# Designing a minibinder against a Streptomyces NUDIX protein

The starting design is a 63-residue minibinder that lies along a strand and a neighbouring loop of its target, a NUDIX domain-containing protein from Streptomyces.

Target sequence: MGAAAVVTNSSGDIFLGRSIRGMRELPGGRVEAGESAQAAVVRELAEGTGPTAYEEDAHVITILHDDRLDMRRISPVIRVTDWEGEPVLRGPERFSRWEWHPLHTLATLGRIFMPSAQALNAVWPGTLPGLPPIHSYPCAVAVPSRARRAGRGHAAARPDG

Starting binder: MLDDKKVKINILLSGVQTEEEIEEMRKIVRQGVEHAKRTGKEVSIPLYHIGPPPPPNAEKILE

Computed backbone of the complex, before any changes:
């Protein structure tokens, strides 16, 4: 089972890898035996990109179930809102670089790996047109909880105005 | 602020999921809810299904 990580910085930009084949995709990887999806995403970020995240800041936000004919995939989508360090390439045979993209620019990107596009559209519906129809079902119903603490996130000093 | 009596876990059976898929989804949801309880976060975990729609009167299982 593969888990996808939705990583944002303090401005809400989305972290994507650019594959050597020119597609963009979310960081993530395989959930190992005895490992939670949250732990897998934290491990995969450290191994492939370098940022240190904490499992307490990695949240399951949706489950994708792709049940089309020759595709049977369950993918937990994990949002990571607080992390430290600067992204680096640790396995250049898969990715050529790491990129930050404002949410409103996602539709203008070239090819996005389909599972990543589906995950992004599930988190922010309507940001990526032309995807297969989806059906949404509640798996865990929200209940009252206390207000969240503000997250802290940075990979490096942000070069903004 | 989290109250176990107010946390509901539902998995919609559409009749197209295998038992293995249902168990995987159950584990993910339980881990997400337990994590939310430990961290004081809200929990809302929708299933986004791509494929045939569920039959009428699809059952939910489980909290």
């Amino acid at each position: 089972m593969g888990a996808a990580a939705v990583v944002t910085n303090s401005s809400g930009d989305i972290f994507l890898g650019r594959s050597i084949r020119g597609m963009r995709e979310l960081p993530g990887g395989r959930v190992e035996a005895g490992e939670s999806a949250q732990a897998a995403v934290v491990r995969e970020l450290a191994e492939g990109t370098g940022p240190t995240a904490y499992e307490e800041d990695a949240h399951v936000i949706t489950i994708l179930h792709d049940d089309r004919l020759d595709m049977r995939r369950i993918s937990p989508v994990i949002r990571v809102t607080d992390w430290e360090g600067e992204p680096v390439l640790r396995g250049p045979e898969r990715f050529s670089r790491w990129e930050w993209h404002p949410l409103h620019t996602l539709a203008t990107l070239g090819r996005i790996f389909m599972p990543s596009a589906q995950a992004l559209n599930a988190v922010w519906p309507g940001t990526l047109p032309g995807l297969p129809p989806i059906h949404s079902y509640p798996c865990a119903v929200a209940v009252p909880s206390r207000a969240r603490r503000a997250g802290r996130g940075h990979a490096a000093a942000r070069p903004d105005g | 602020m989290l109250d176990d009596k107010k946390v509901k876990i539902n998995i919609l059976l559409s009749g197209v999921q295998t038992e293995e898929e249902i168990e995987e989804m159950r584990k993910i949801v339980r881990q997400g809810v337990e994590h939310a309880k430990r961290t004081g976060k809200e929990v809302s975990i929708p299933l986004y299904h791509i494929g045939p729609p569920p039959p009428p009167n699809a059952e939910k299982i489980l909290e």

Binder Pro46, Tyr48 and Ile50 form backbone hydrogen bonds along target Ile63 to Asp67, while the binder's first helix lays Met25 and Ile28 over target Ile63. All structures and binding effects here are computed predictions, not experimental findings. Each variant is built from, and compared with, the best design so far, called the incumbent.

## 1. Q17R/E24K

What's the binding verdict on Q17R/E24K?

Prediction: Indifferent, with no real change.

In a binder loop, Arg17 keeps glutamine's contact with target His65 and adds a hydrogen bond there and a salt bridge to Asp67. It also approaches target Arg72, whose like charge may offset the gain. Helical Lys24 rests more fully on target Ile74 than glutamate does. Neither substitution is kept.

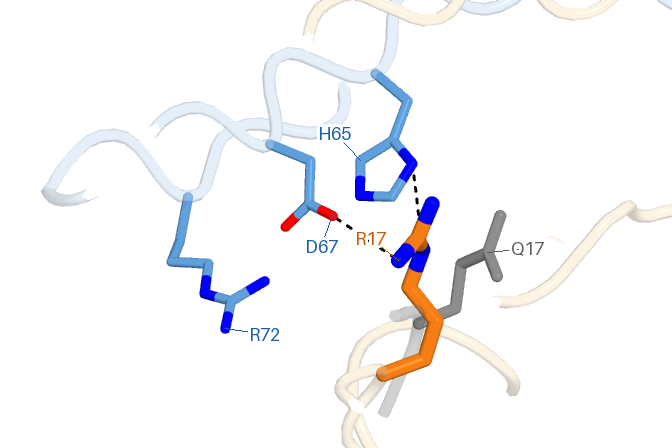
Q17R near target His65, Asp67 and Arg72, with the old side chain gray, the new one orange and target residues blue. Here and below, any dashes link polar atoms that lie close in one sampled model; the discussion ignores those that don't recur across predictions.

## 2. L2I/E42R

Relative to the incumbent, would L2I/E42R be expected to raise or lower binding?

Prediction: Raise it, most likely.

Near the binder's N-terminus, Leu2 only grazes target Pro144, whereas Ile2 lies against Ala142, Val143 and Pro144. On the second strand, Arg42 also reaches target Pro144, where glutamate has no lasting contact. Covering this nonpolar stretch plausibly helps. The pair becomes the incumbent.

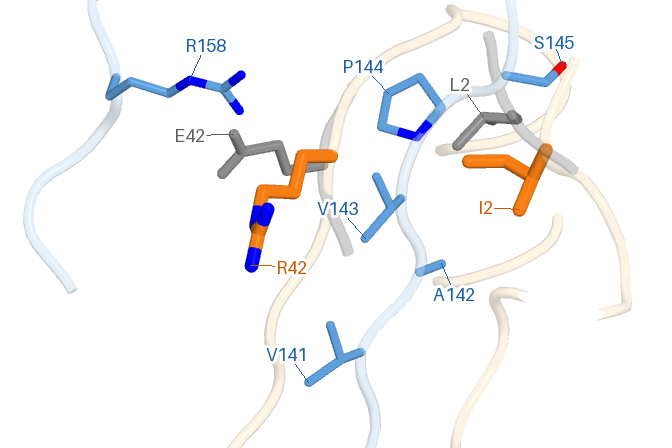
L2I/E42R beside target Val141 to Ser145 and Arg158.

## 3. I45V/H49R

Does the I45V/H49R variant gain or lose affinity?

Prediction: It loses affinity.

The shorter Val45, in a binder loop, still meets target Val60, Thr62 and Ile63 but loses side-chain contact with Ala140 and a backbone bond to Cys139. On the third strand, Arg49 trades histidine's packing against target His65, Asp67 and Tyr137 for a salt bridge to Asp67. The charge pair apparently cannot repay the lost packing. The incumbent stays.

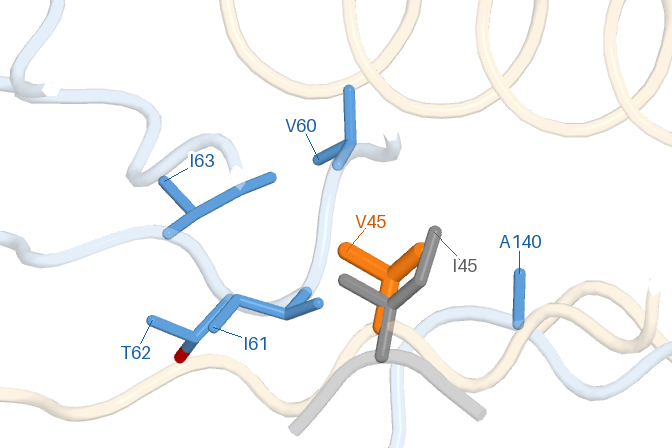
I45V among target Val60 to Ile63 and Ala140.

## 4. K8E/Q31G

Would swapping the incumbent for K8E/Q31G improve our hit?

Prediction: No, a setback.

Glu8, on the first strand, preserves lysine's backbone bond to target Val141. Gly31 gives up glutamine's contact with target Ser36 and hydrogen bond to Gln38, and glycine may also destabilize the helix. Binder Ile2 slips off target Val143 and Pro144. The variant is dropped.

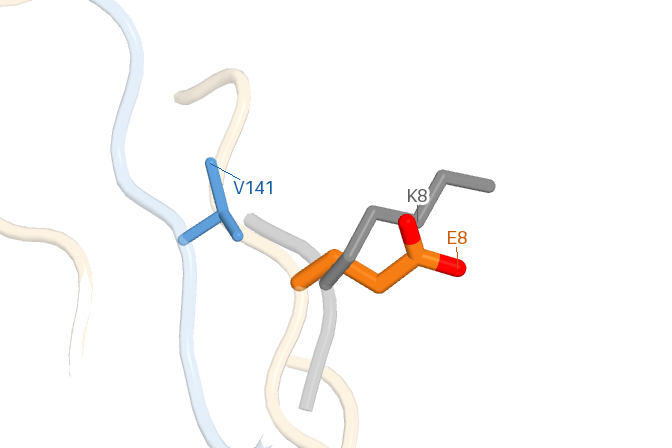
K8E beside target Val141.

## 5. V7I/I45V

What does V7I/I45V do to the interaction?

Prediction: It loosens the interaction.

In the incumbent, first-strand Val7 brushes target Val141 and Ala142, while Ile45 sits against Val60, Thr62, Ile63 and Ala140. The variant cannot be placed reliably, so its contacts are unknown. Shortening residue 45 is again a suspect in this pose, though again it has a companion. The incumbent stays.

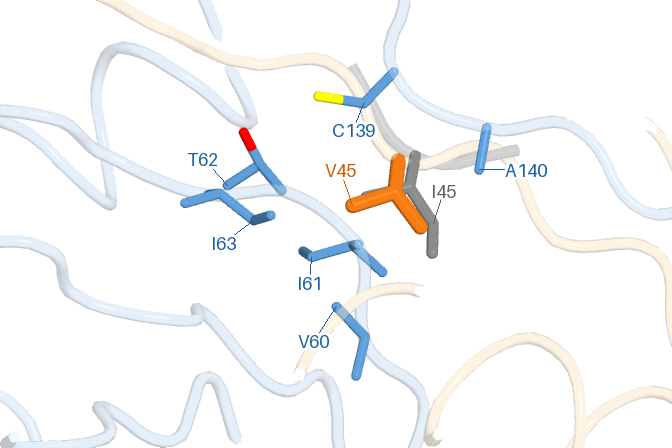
I45V near target Val60 to Ile63, Cys139 and Ala140.

## 6. I2N/L13F

Does I2N/L13F weaken or strengthen the association?

Prediction: It weakens it.

Polar asparagine replaces the binder isoleucine covering target Ala142 to Pro144, and bulkier phenylalanine replaces a first-strand leucine touching target Tyr137. Either could disturb nonpolar packing, but no dependable pose emerges to show how. Neither is kept.

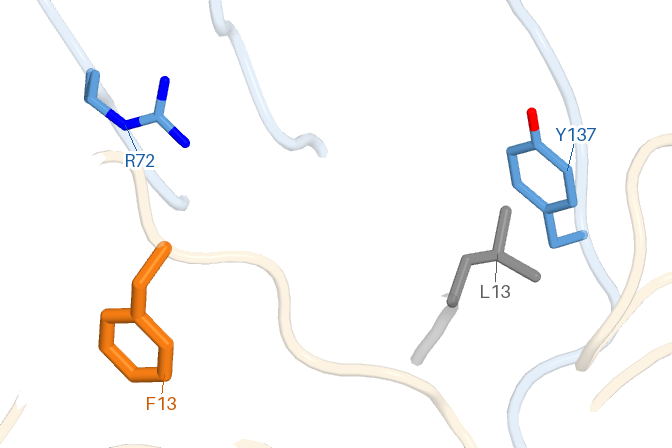
L13F, laid onto the incumbent's pose, near target Arg72 and Tyr137.

## 7. T39S/I50M

What's the binding verdict on T39S/I50M?

Prediction: Strongly favorable, with much tighter binding.

Locally, both positions touch less. Helical Ser39 only skims target Glu56, where threonine sits firmly. Loop residue Met50 keeps target Pro132 but abandons isoleucine's other contacts, including backbone bonds to His65 and Asp67.

The binder shifts, however: its Ile2 moves to target His59 and Arg79, and its Ile9 meets target Val60. Its first strand now pairs with the target strand, so the gain probably reflects this new seating. The variant becomes the incumbent.

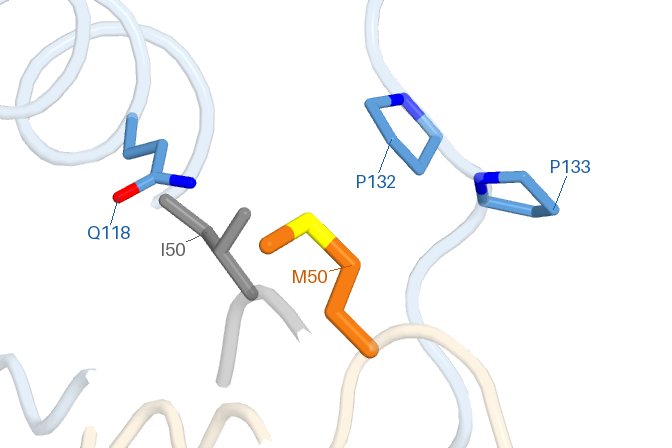
I50M near target Gln118, Pro132 and Pro133, with the old binder laid onto the new pose.

## 8. S14D/E21K

Would S14D/E21K be expected to raise or lower binding?

Prediction: Lower it sharply.

First-strand Ser14 makes backbone bonds to target His65 and Asp67 and touches Asp66; Asp14 holds none of these. Helical Lys21 loses glutamate's hydrogen bond to target His65 and salt bridge to Arg73. Each substitution brings a charge toward like charges, which may explain why the binder adopts a different pose. The incumbent stays.

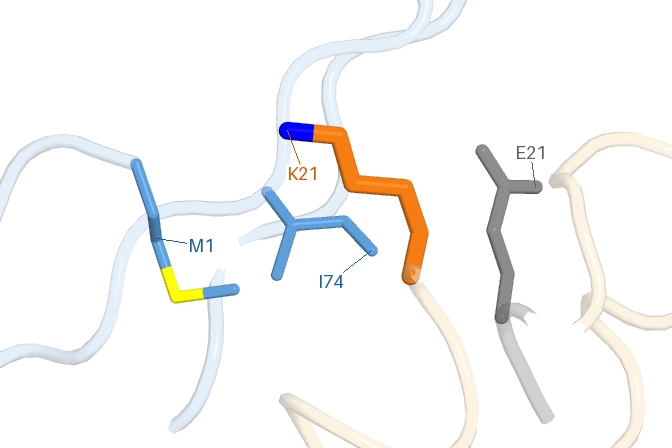
E21K near target Met1 and Ile74, with the old binder laid onto the new pose.

## 9. H35Q/M50G

Does the H35Q/M50G variant gain or lose affinity?

Prediction: It loses a great deal.

Helical Gln35 keeps histidine's hydrogen bonds to the target backbone and adds others, but loses the ring's packing against target Gln38, Glu55 and His59. Gly50 has no side chain to reach target Pro132. The pose shifts, and binder Leu47 loses its backbone bond to target Tyr137. Extra hydrogen bonds seem a poor exchange for this packing, and the variant is dropped.

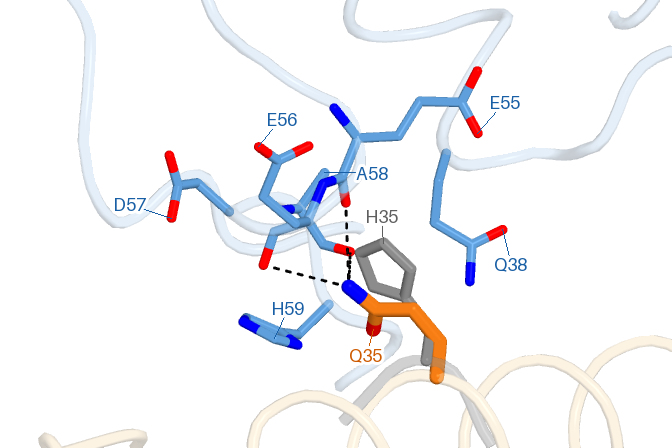
H35Q near target Gln38 and Glu55 to His59, with the old binder laid onto the new pose.

## 10. N10I/E59L

Would swapping the incumbent for N10I/E59L improve our hit?

Prediction: Yes, an improvement.

First-strand Ile10 retains the backbone pairing with target Ile61 and Ile63, exchanging asparagine's side-chain hydrogen bonds for nonpolar contact with Ala122. On the second helix, Leu59 reaches target Tyr137, which glutamate does not steadily touch. Binder Pro53 also settles against target Tyr137 and Pro138. Better burial of the tyrosine is a plausible benefit. Both substitutions enter the incumbent.

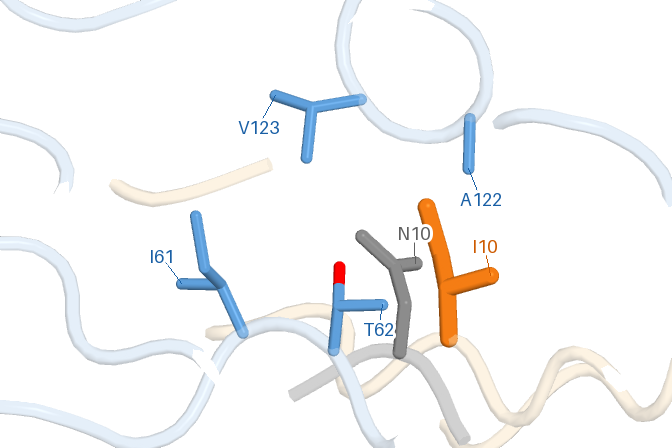
N10I among target Ile61, Thr62, Ala122 and Val123.

## 11. K6F/S44Y

What does K6F/S44Y do to the interaction?

Prediction: Nothing notable; the interaction holds.

Neither original strand residue engages the target steadily, and Phe6 does not either. Tyr44 reaches Pro159 near the target's C-terminus, a peripheral contact that seems to add little. The incumbent stays.

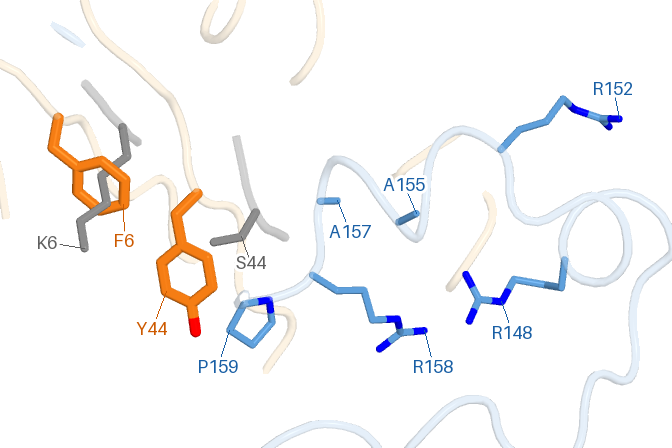
K6F/S44Y with target tail residues including Arg148, Arg158 and Pro159.

## 12. I10N/M50I

Does I10N/M50I weaken or strengthen the association?

Prediction: It does neither.

Both positions revert to their starting residues. Asn10 keeps the strand pairing and recovers its hydrogen bonds to the backbone of target Ile61 and Ala122. Ile50 still touches target Pro132 but loses methionine's contact with Gln118. This hints that binder Ser39 and Leu59 matter to the earlier gains, though neither is tested alone. The incumbent stays.

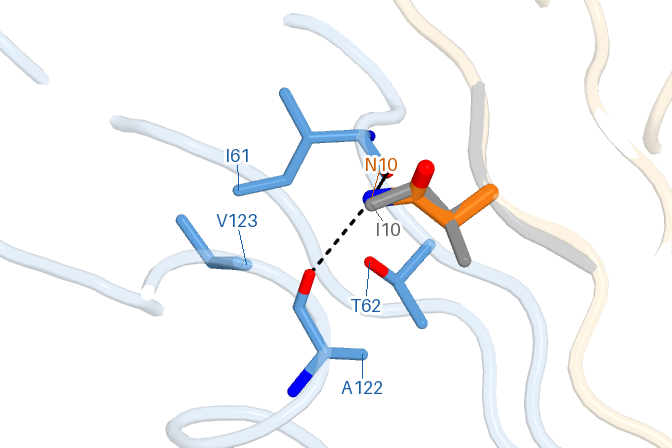
I10N among target Ile61, Thr62, Ala122 and Val123.

## 13. D3Y/P54L

What's the binding verdict on D3Y/P54L?

Prediction: Strongly unfavorable, with much weaker binding.

In the N-terminal loop, Tyr3 finds target Ala142 to Pro144, where aspartate has no stable partner. Leu54 keeps proline's packing and backbone bond with target Tyr137. These contacts do not explain the loss, but the overall pose is different, and removing proline may relax the binder's loop. Neither substitution is kept.

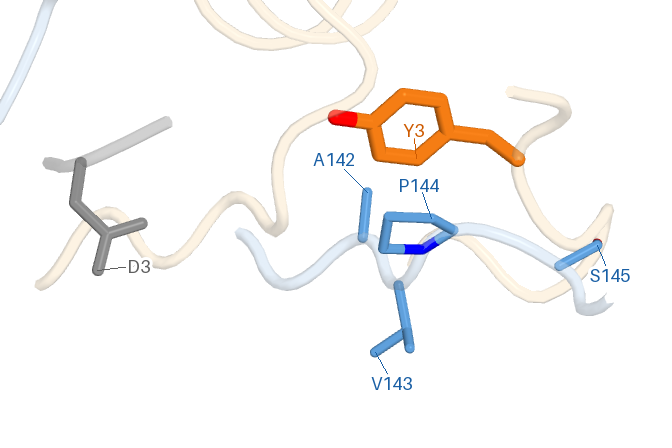
D3Y near target Ala142 to Ser145, with the old binder laid onto the new pose.

## 14. L12R/Q31T

Would L12R/Q31T be expected to raise or lower binding?

Prediction: Lower it, most likely.

First-strand Arg12 preserves leucine's backbone pairing and contacts with target Leu64 and Ile134, adding a hydrogen bond to Gln118. Yet a charge in this nonpolar spot may be costly. Helical Thr31 loses glutamine's hydrogen bond to target Gln38, and the shifted pose pulls binder Ile9 off target Ile63. The incumbent stays.

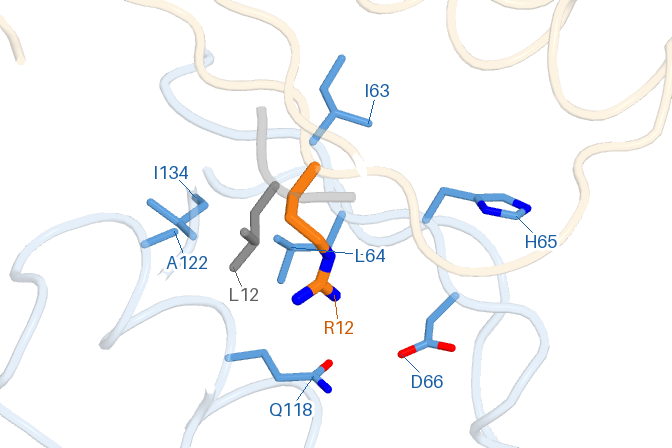
L12R among target Ile63 to Asp66, Gln118, Ala122 and Ile134.

## 15. E24M/A58D

Does the E24M/A58D variant gain or lose affinity?

Prediction: It loses affinity.

Helical Met24 keeps glutamate's contact with target Ile74 and adds target Met1. On the second helix, Asp58 loses alanine's faint touch on target Tyr137. These small changes hardly explain the result, although aspartate is a poor helix former. The variant is dropped.

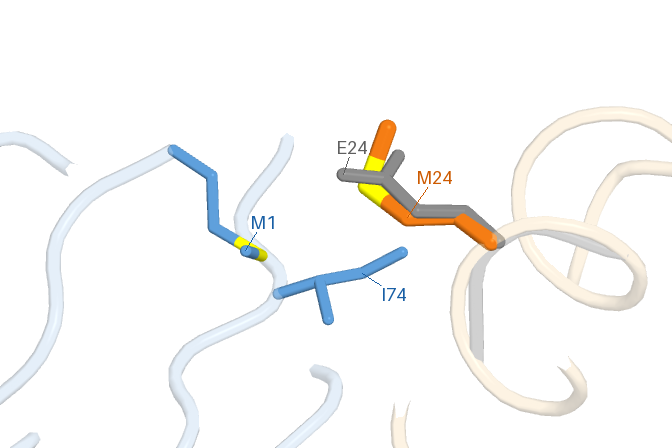
E24M beside target Met1 and Ile74.

## 16. I10V/L12N

Would swapping the incumbent for I10V/L12N improve our hit?

Prediction: No, a major setback.

Binder Ile10 and Leu12 pair with the target strand and cover target Ala122, Leu64 and Ile134. With valine and asparagine there, no trustworthy pose is found. Position 10 has already accommodated asparagine, so suspicion falls mainly on the small, polar residue at 12. The incumbent stays.

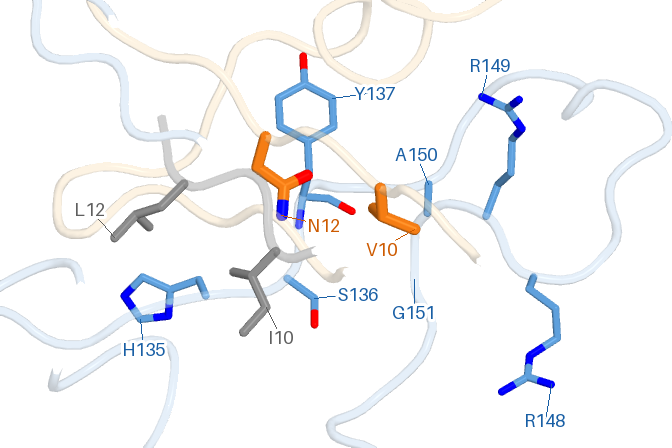
I10V/L12N, laid onto the incumbent's pose, with target His135 to Tyr137 and Arg148 to Gly151.

## 17. Y48N/H49L

What does Y48N/H49L do to the interaction?

Prediction: It loosens the interaction greatly.

On the third strand, Tyr48 and His49 together cover target Ile134 to Tyr137, with His49 also bonding to the His135 backbone. Neither Asn48 nor Leu49 keeps a lasting contact, and the pose shifts. Flat rings appear to suit this surface. The variant is dropped.

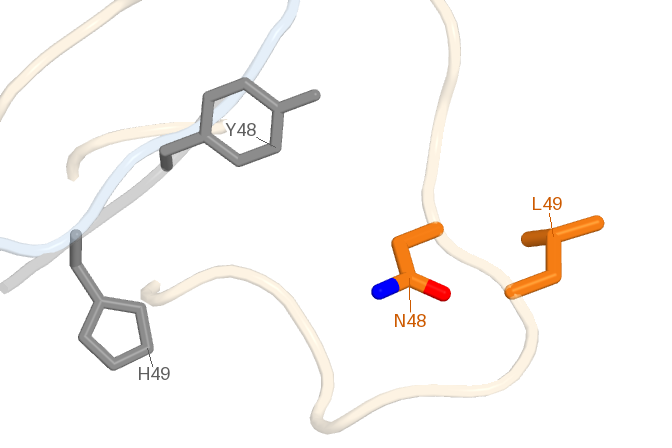
Y48N/H49L, with the old binder laid onto the new pose and no target residue close enough to draw.

## 18. I45V/H49F

Does I45V/H49F weaken or strengthen the association?

Prediction: It does neither.

Phe49 preserves histidine's backbone bond and packing at target His135 and Tyr137 and adds Ser136, supporting the value of a ring here. Binder Pro53 loses its contacts. Residue 45 no longer engages the target in this seating, which may be why valine is now tolerated. The incumbent stays.

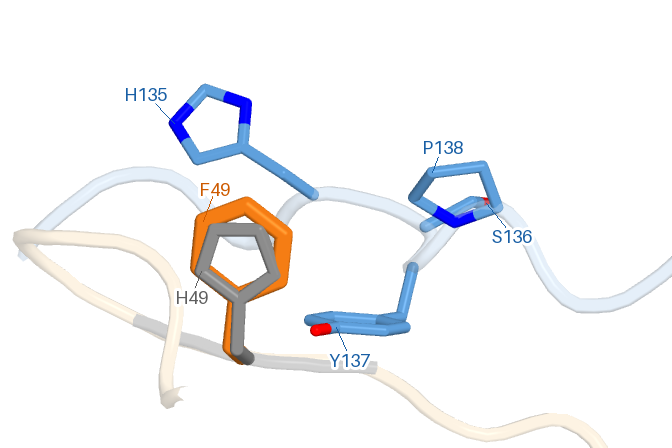
H49F against target His135 to Pro138.

## 19. M1Y/L12M

What's the binding verdict on M1Y/L12M?

Prediction: Strongly unfavorable, with much weaker binding.

Binder Met1 lies against target Val123 and Trp124, whereas Tyr1 merely brushes Ile61. Met12 keeps leucine's contacts and adds target Ala122. The pose shifts, and binder Pro53 and Pro54 lose interactions with target Tyr137. A lost N-terminal anchor could be responsible, but so could the changed shape at 12. The incumbent stays.

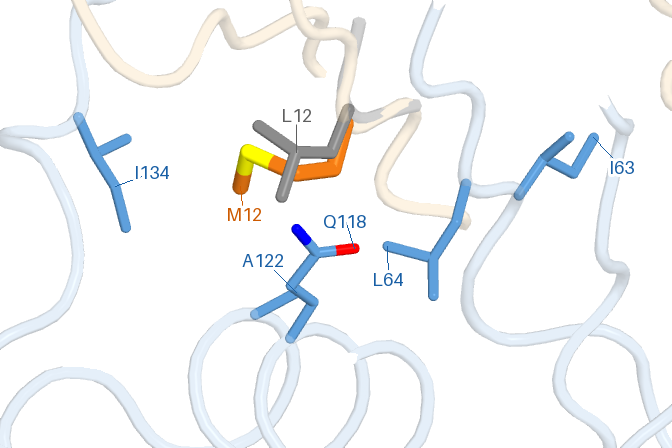
L12M among target Ile63, Leu64, Gln118, Ala122 and Ile134.

## What this target wants

The best design is variant 10, carrying L2I/N10I/T39S/E42R/I50M/E59L. It has a confidently modelled interface and is predicted to bind far better than the start.

Final binder: MIDDKKVKIIILLSGVQTEEEIEEMRKIVRQGVEHAKRSGKRVSIPLYHMGPPPPPNALKILE

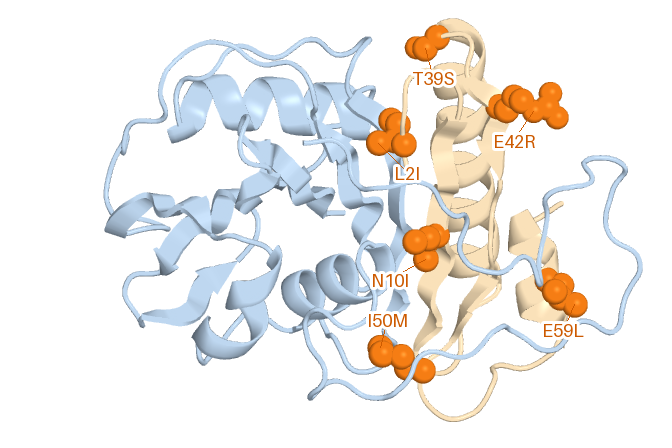
The final complex, with the target pale blue, the binder pale orange and side chains that differ from the start as orange spheres.

The predictions favor backbone pairing of binder positions 10, 12 and 14 with target Ile61 to Asp67. Position 10 accepts isoleucine or asparagine. Leucine looks best at 12, against target Leu64 and Ile134, since variants with arginine, asparagine or methionine there all fare worse. Nonpolar binder residues 9, 25, 28 and 29 cover target Ile63.

Along the target's Pro132 to Pro138 loop, the predictions favor tyrosine at binder position 48, histidine or phenylalanine at 49, and methionine or isoleucine at 50, with Pro54 and Leu59 around target Tyr137. At the edges, they favor keeping binder Met1 against target Trp124, Glu21 by target His65 and Arg73, Gln31 by target Gln38, and His35 and Ser39 by target Glu55 to His59.

The changes to avoid are those accompanying predicted losses: acid at binder position 14, positive charge at 21, glycine at 31 or 50, and removal of the rings at 35, 48 and 49. Because every substitution is tested with a partner, these single-position preferences remain inferences.